# Mutating a minibinder against a Xanthomonadaceae integrase domain

Our target was an integrase catalytic domain-containing protein from Xanthomonadaceae.

Target sequence: MTEPDTAWASDFTFIRTHEGWMYLAVVIDLFSRQVVGWAMRDRADTELVVQALLSAVWRRKPNAGCLVHSDQGSVYTSDDWQSFLASHGLVCSMSRRGNCHDNAPMESFFGLLKRERIRRRIYPTKDAARAEVFDYIEMFYNPNRRHGSTGDLSPVEFERRYAQRGS

Starting minibinder: QRELRAKLQFFRYAFAYFRIYRERGSINPEQYRRVYRRGRELFRALYEAIKKDPSLARIFLEFLRELR

Every structure and every effect on binding here came from computation, not from an experiment.

## Tyrosine 13 to asparagine

We begin with binder tyrosine 13 to asparagine, which raised predicted affinity. The starting design had no reliable placement on the target. This mutant did, with Asn13, in the binder's first helix, resting against target Trp38 and Arg130 and hydrogen-bonding to the arginine. A compact polar side chain probably fitted where a large ring could not. The mutant became the parent, the design on which further mutations were made.

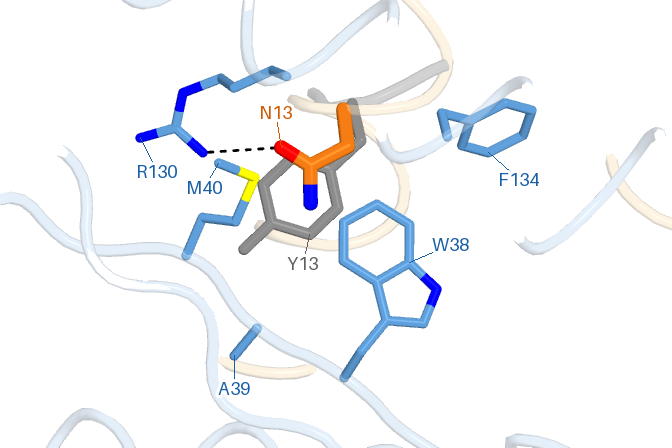
Tyrosine 13 to asparagine near target Trp38, Arg130 and Phe134, with the old side chain gray, the new one orange and target residues blue. Dashes in these pictures mark polar contacts in a single prediction; some don't hold up in repeat predictions, and the text doesn't count them.

## Phenylalanine 10 to glutamine

With phenylalanine 10 to glutamine, predicted affinity fell sharply. The binder's Phe10 had lain against target Trp58 and Phe134, and the mutant could not be placed with confidence. A polar amide was presumably a poor substitute for a ring touching two aromatic residues, at least in this parent, which kept Phe10.

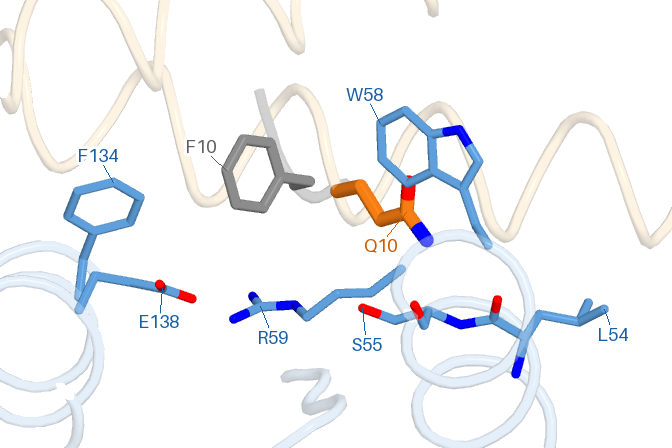
Phenylalanine 10 to glutamine, laid onto the parent's pose, near target Ser55, Trp58 and Phe134.

## Alanine 16 to leucine

Changing alanine 16 to leucine made the modelled interface deteriorate. Alanine had touched target Asp127, and leucine reached Arg130 as well. But binder Asn13 lost its hydrogen bond and packing with Arg130, meeting Phe134 instead. The added bulk seems to have disturbed a useful neighbor, so an extra contact was no guarantee of improvement. Alanine stayed.

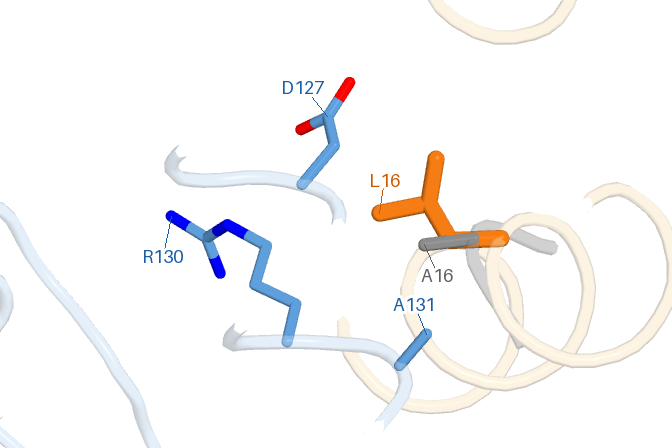
Alanine 16 to leucine beside target Asp127, Arg130 and Ala131.

## Arginine 38 to leucine

Arginine 38 to leucine, in the binder's second helix, left predicted affinity about the same. The arginine had sat near target Arg59, a like charge. Leucine removed that pairing but found no lasting partner, although binder Val35 gained contact with target Met139. Relieving the presumed repulsion was evidently not enough, and the parent was retained.

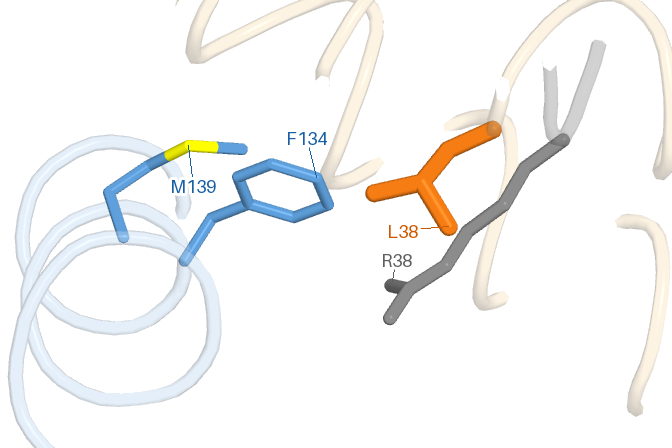
Arginine 38 to leucine, with the parent laid onto the mutant's pose, near target Phe134 and Met139.

## Asparagine 13 to isoleucine, tyrosine 17 to asparagine and isoleucine 20 to phenylalanine

Together, asparagine 13 to isoleucine, tyrosine 17 to asparagine and isoleucine 20 to phenylalanine were strongly disfavored by the calculation. No dependable pose remained. In the parent, Asn13 had bonded to target Arg130, and Ile20 had touched target Ala128 and Ala131. Binder Tyr17 had covered target Ala131, Phe134, Asp135 and Met139, with a hydrogen bond to Asp135. This mutant could not tell us which loss mattered most, and all three mutations were dropped.

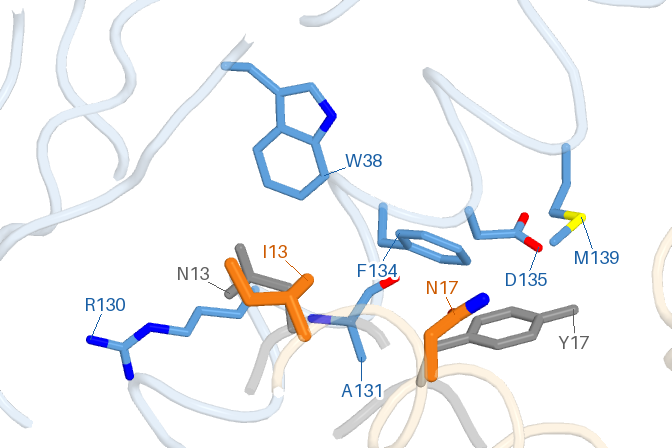
Tyrosine 17 to asparagine and asparagine 13 to isoleucine, near target Trp38, Arg130, Phe134 and Asp135.

## Asparagine 13 to proline

Predicted affinity decreased with asparagine 13 to proline. Proline still met target Trp38 and Arg130, and added Phe134, but could not supply the hydrogen bond. Elsewhere, the backbone of binder Ala6 lost its bond to target Gln51, binder Gln9 left target Ala39, and binder Ile20 left target Ala131. Proline tends to distort helices, which may explain losses so far apart. Asn13 was kept.

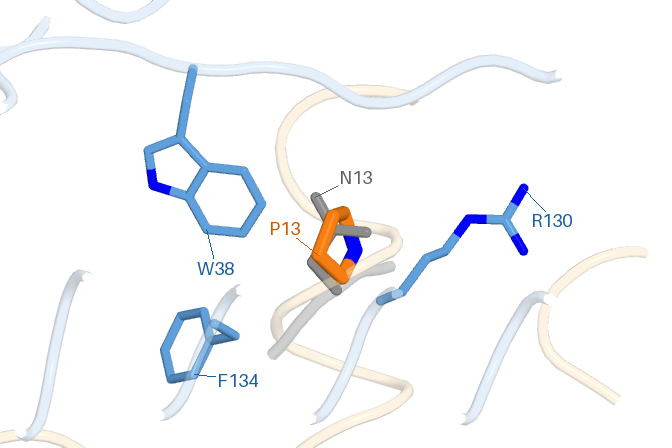
Asparagine 13 to proline among target Trp38, Arg130 and Phe134.

## Phenylalanine 10 to glutamine, tyrosine 21 to lysine and arginine 38 to methionine

The combination of phenylalanine 10 to glutamine, tyrosine 21 to lysine and arginine 38 to methionine improved the modelled interface. Gln10 now hydrogen-bonded to target Ser55 and touched Trp58. Lys21 had no steady partner, giving up the tyrosine's contacts with target Ala131, Glu132 and Asp135. Binder Met38 removed the like-charge pairing with target Arg59 and reached Phe134, while binder Glu3 and Ala6 gained contact with target Trp58.

Remember that Gln10 alone had cost the binder its pose. Perhaps methionine took over the covering of Phe134, but no single mutation could be given the credit. All three went into the new parent.

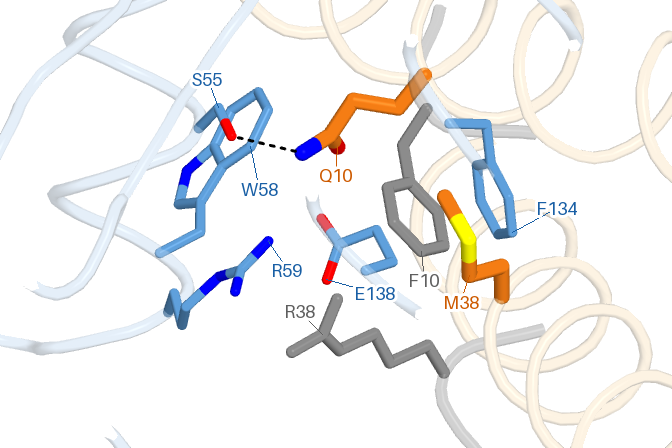
Phenylalanine 10 to glutamine and arginine 38 to methionine, near target Ser55, Trp58, Arg59 and Phe134.

## Glutamine 9 to tyrosine

When glutamine 9 became tyrosine, predicted affinity fell. The glutamine had hydrogen-bonded to target Arg130, whereas the ring only grazed target Gln51, and binder Asn13 stopped packing against Arg130 too. The likely cost was a looser hold on that arginine. Gln9 remained.

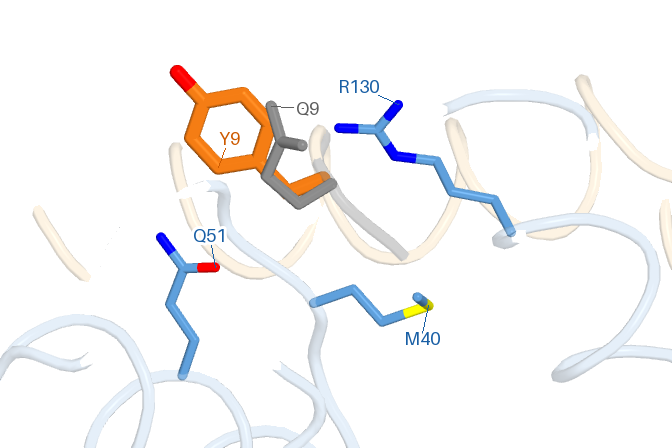
Glutamine 9 to tyrosine near target Met40, Gln51 and Arg130.

## Lysine 7 to glutamate

The calculation disfavored lysine 7 to glutamate. Both side chains touched target Trp58, but binder Gln10 left that ring and bonded to the backbone of target Trp38, and binder Asn13 lost its packing with target Arg130. A carboxylate may have suited the tryptophan less well than lysine's longer hydrocarbon stem. The mutation was discarded.

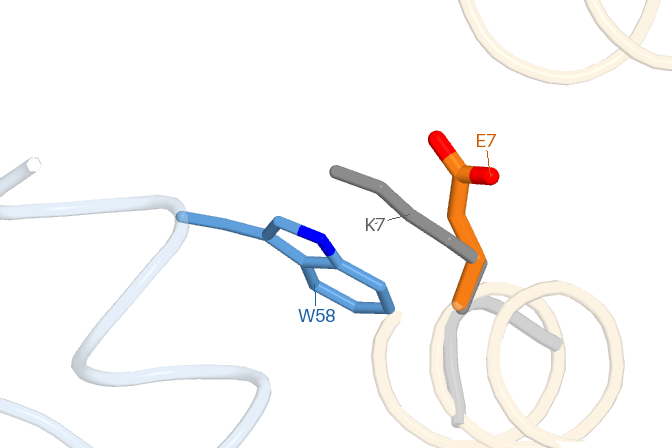
Lysine 7 to glutamate beside target Trp58.

## Arginine 5 to asparagine

Arginine 5 to asparagine made no appreciable difference to predicted affinity. Either side chain merely brushed target Gln51, so there was apparently little to lose or gain. The parent kept its arginine.

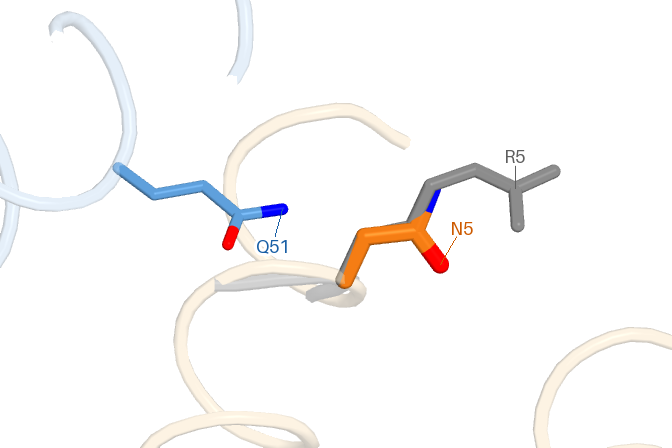
Arginine 5 to asparagine near target Gln51.

## Tyrosine 17 to glutamine

On changing tyrosine 17 to glutamine, the modelled interface deteriorated severely. The binder no longer had a credible placement. Glutamine can form hydrogen bonds, but it lacks the broad ring that had spanned target Ala131, Phe134, Asp135 and Met139. That surface was probably an anchor, and Tyr17 was retained.

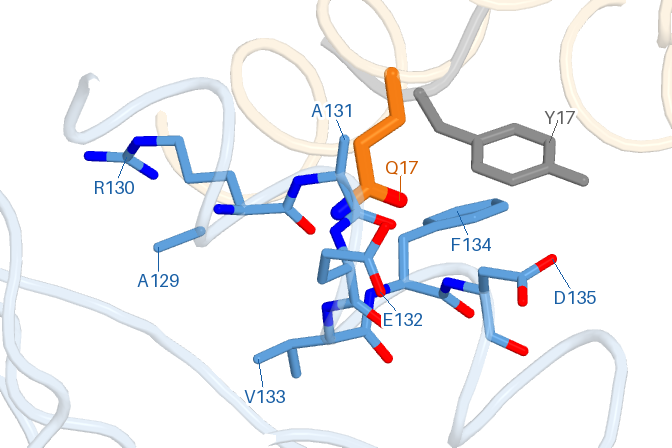
Tyrosine 17 to glutamine, laid onto the parent's pose, near target Ala131, Phe134 and Asp135.

## Alanine 6 to methionine

Alanine 6 to methionine increased predicted affinity. Alanine had touched target Gln51, Leu54 and Trp58. Methionine lay along Leu54, Ser55 and Trp58, with its backbone hydrogen-bonded to Gln51, and its long nonpolar chain plausibly filled this patch better.

Other contacts shifted too. Binder Lys21, Arg34 and Val35 reached target Asp135, Pro143 and Phe134, respectively. Binder Glu3 left target Leu54 and Trp58, and Arg34 lost a salt bridge to target Glu138. This mutant became the parent.

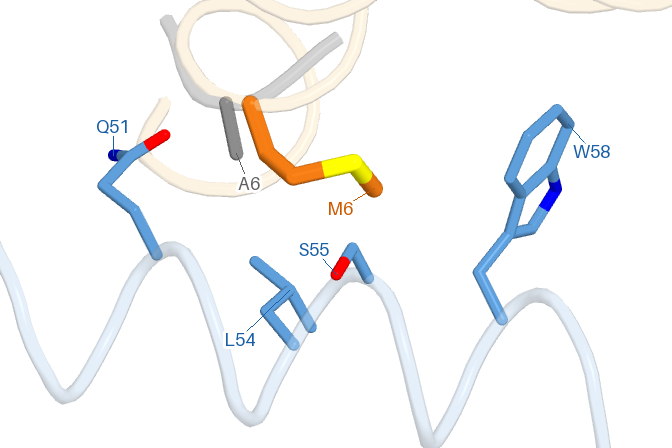
Alanine 6 to methionine among target Gln51, Leu54, Ser55 and Trp58.

## Arginine 34 to glutamate

Predicted affinity dropped with arginine 34 to glutamate. The arginine, on the binder's second helix, had touched target Met139 and the loop residue Pro143; glutamate kept only Met139. Binder Gln10 and Leu42 also lost target Trp58, and binder Lys21 lost target Asp135. Shorter reach and a negative charge near target Glu138 may both have contributed. Arg34 stayed.

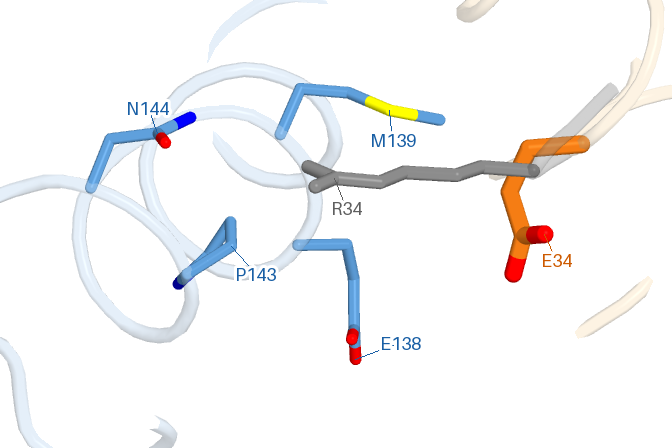
Arginine 34 to glutamate near target Glu138, Met139 and Pro143.

## Tyrosine 17 to glutamate

Tyrosine 17 to glutamate brought a large decrease in predicted affinity. As with glutamine, no trustworthy pose survived. A negative charge beside target Asp135 could hardly have helped, but since the neutral amide had fared badly too, the missing ring was the simpler explanation. The parent was unchanged.

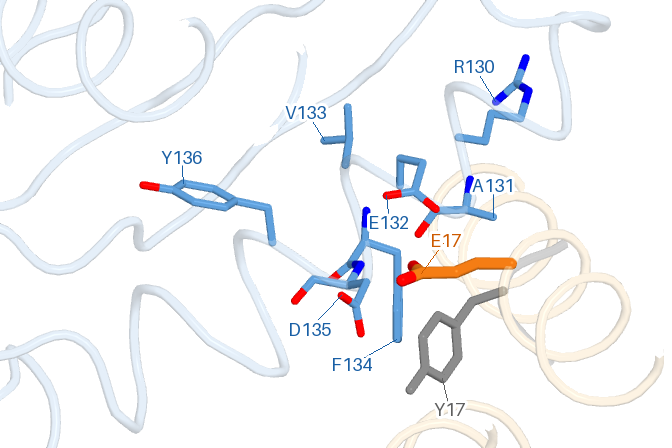
Tyrosine 17 to glutamate, laid onto the parent's pose, near target Ala131, Phe134 and Asp135.

## Lysine 7 to leucine

The calculation favored lysine 7 to leucine. Leucine kept the contact with target Trp58, and farther along the binder, Arg24 gained a salt bridge to target Glu132. Leucine now stood above lysine, which had stood above glutamate, suggesting that the tryptophan preferred a nonpolar neighbor. Leu7 was carried into the new parent.

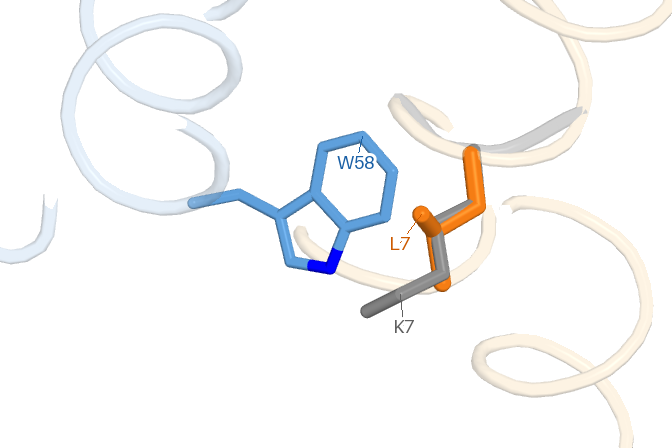
Lysine 7 to leucine beside target Trp58.

## Arginine 5 to glutamate

With arginine 5 to glutamate, predicted affinity held roughly steady. The position still only skimmed target Gln51, and the salt bridge from binder Arg24 to target Glu132 vanished at no evident cost. Positive, neutral and negative side chains had now behaved alike here. The mutation was not adopted.

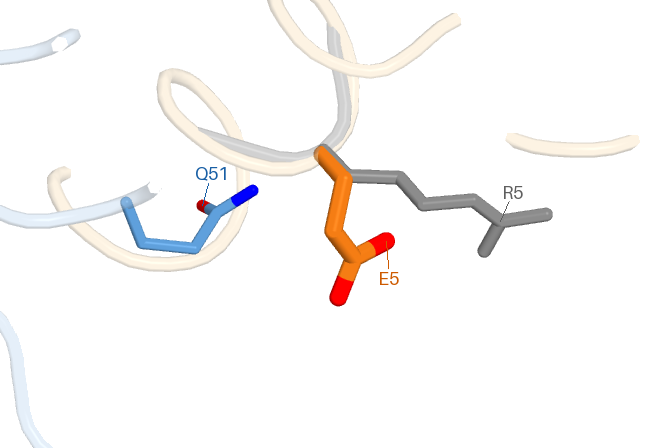
Arginine 5 to glutamate near target Gln51.

## Tyrosine 32 to arginine

The modelled interface was essentially unaffected by tyrosine 32 to arginine. Neither side chain at this second-helix position made sustained contact with the target, which probably explains the indifference. The parent kept Tyr32.

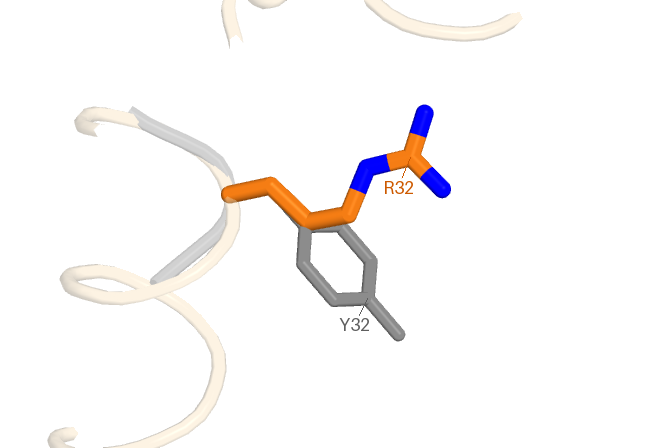
Tyrosine 32 to arginine, with no target residue close enough to be drawn.

## Alanine 16 to tyrosine

Alanine 16 to tyrosine lowered predicted affinity. Tyrosine still touched target Asp127, and binder Tyr17 regained a hydrogen bond to target Asp135. However, binder Arg12 and Asn13 lost their packing and hydrogen bond, respectively, with target Arg130, and binder Arg19 lost its salt bridge to Asp127. Like leucine, the larger residue appeared to crowd this polar network, so alanine remained.

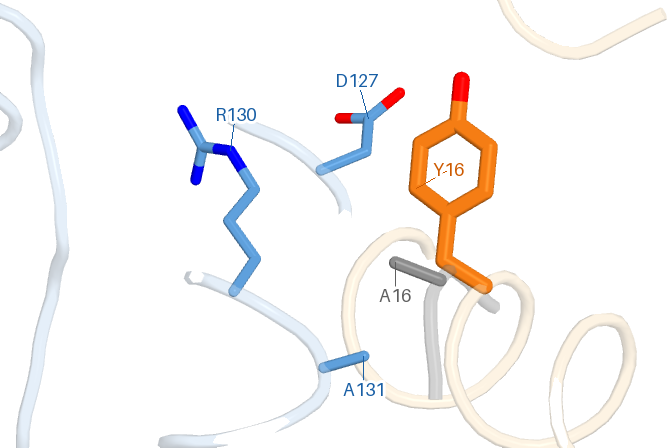
Alanine 16 to tyrosine beside target Asp127, Arg130 and Ala131.

## Glutamine 9 to aspartate

For glutamine 9 to aspartate, predicted affinity was about unchanged. The hydrogen bond to target Arg130 became a salt bridge, while binder Arg24 lost its bridge to target Glu132. Unlike tyrosine, aspartate preserved a link to Arg130, which seemed to matter more than the kind of link. The parent kept glutamine.

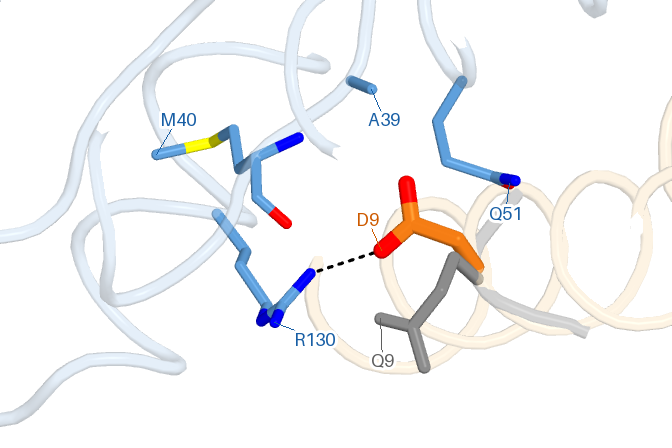
Glutamine 9 to aspartate near target Ala39, Met40, Gln51 and Arg130.

## What the predictions favored

The best design was the leucine 7 mutant, which differed from the start by carrying Met6, Leu7, Gln10, Asn13, Lys21 and Met38. Its modelled interface was confidently placed and far better than the starting one.

Best design: QRELRMLLQQFRNAFAYFRIKRERGSINPEQYRRVYRMGRELFRALYEAIKKDPSLARIFLEFLRELR

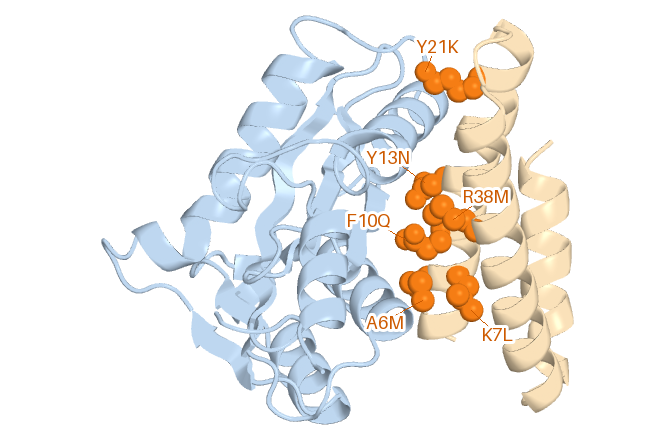
The whole complex, with the target pale blue, the binder pale orange and side chains that differ from the start as orange spheres.

So what did this target want? First, the predictions favored nonpolar cover for target Leu54 and Trp58. Methionine at binder position 6 and leucine at 7 each helped, and Glu41, Leu42 and Ala45 met Trp58 from the second helix.

Second, they favored tyrosine at binder position 17, across target Ala131, Phe134, Asp135 and Met139. Binder Ala14, Val35 and Met38 also touched Phe134, and the long Arg34 reached Met139 and Pro143. Glutamine at 10 was tolerated only alongside Lys21 and Met38.

Third, they favored polar partners for target Arg130: asparagine at binder position 13, and glutamine or aspartate at 9, with a small alanine at 16 leaving room. Positive binder residues met the surrounding target acids, with Arg2 at Glu47 and Asp80, Arg12 and Arg19 at Asp127, and Lys21 and Arg24 at Glu132, though the Arg24 bridge appeared dispensable.

Binder positions 5 and 32 tolerated the changes tried. The things to avoid, by these predictions, were bulk at 9 or 16, tyrosine or proline at 13, glutamate at 7 or 34, removing Phe10 on its own and, above all, losing the ring at 17.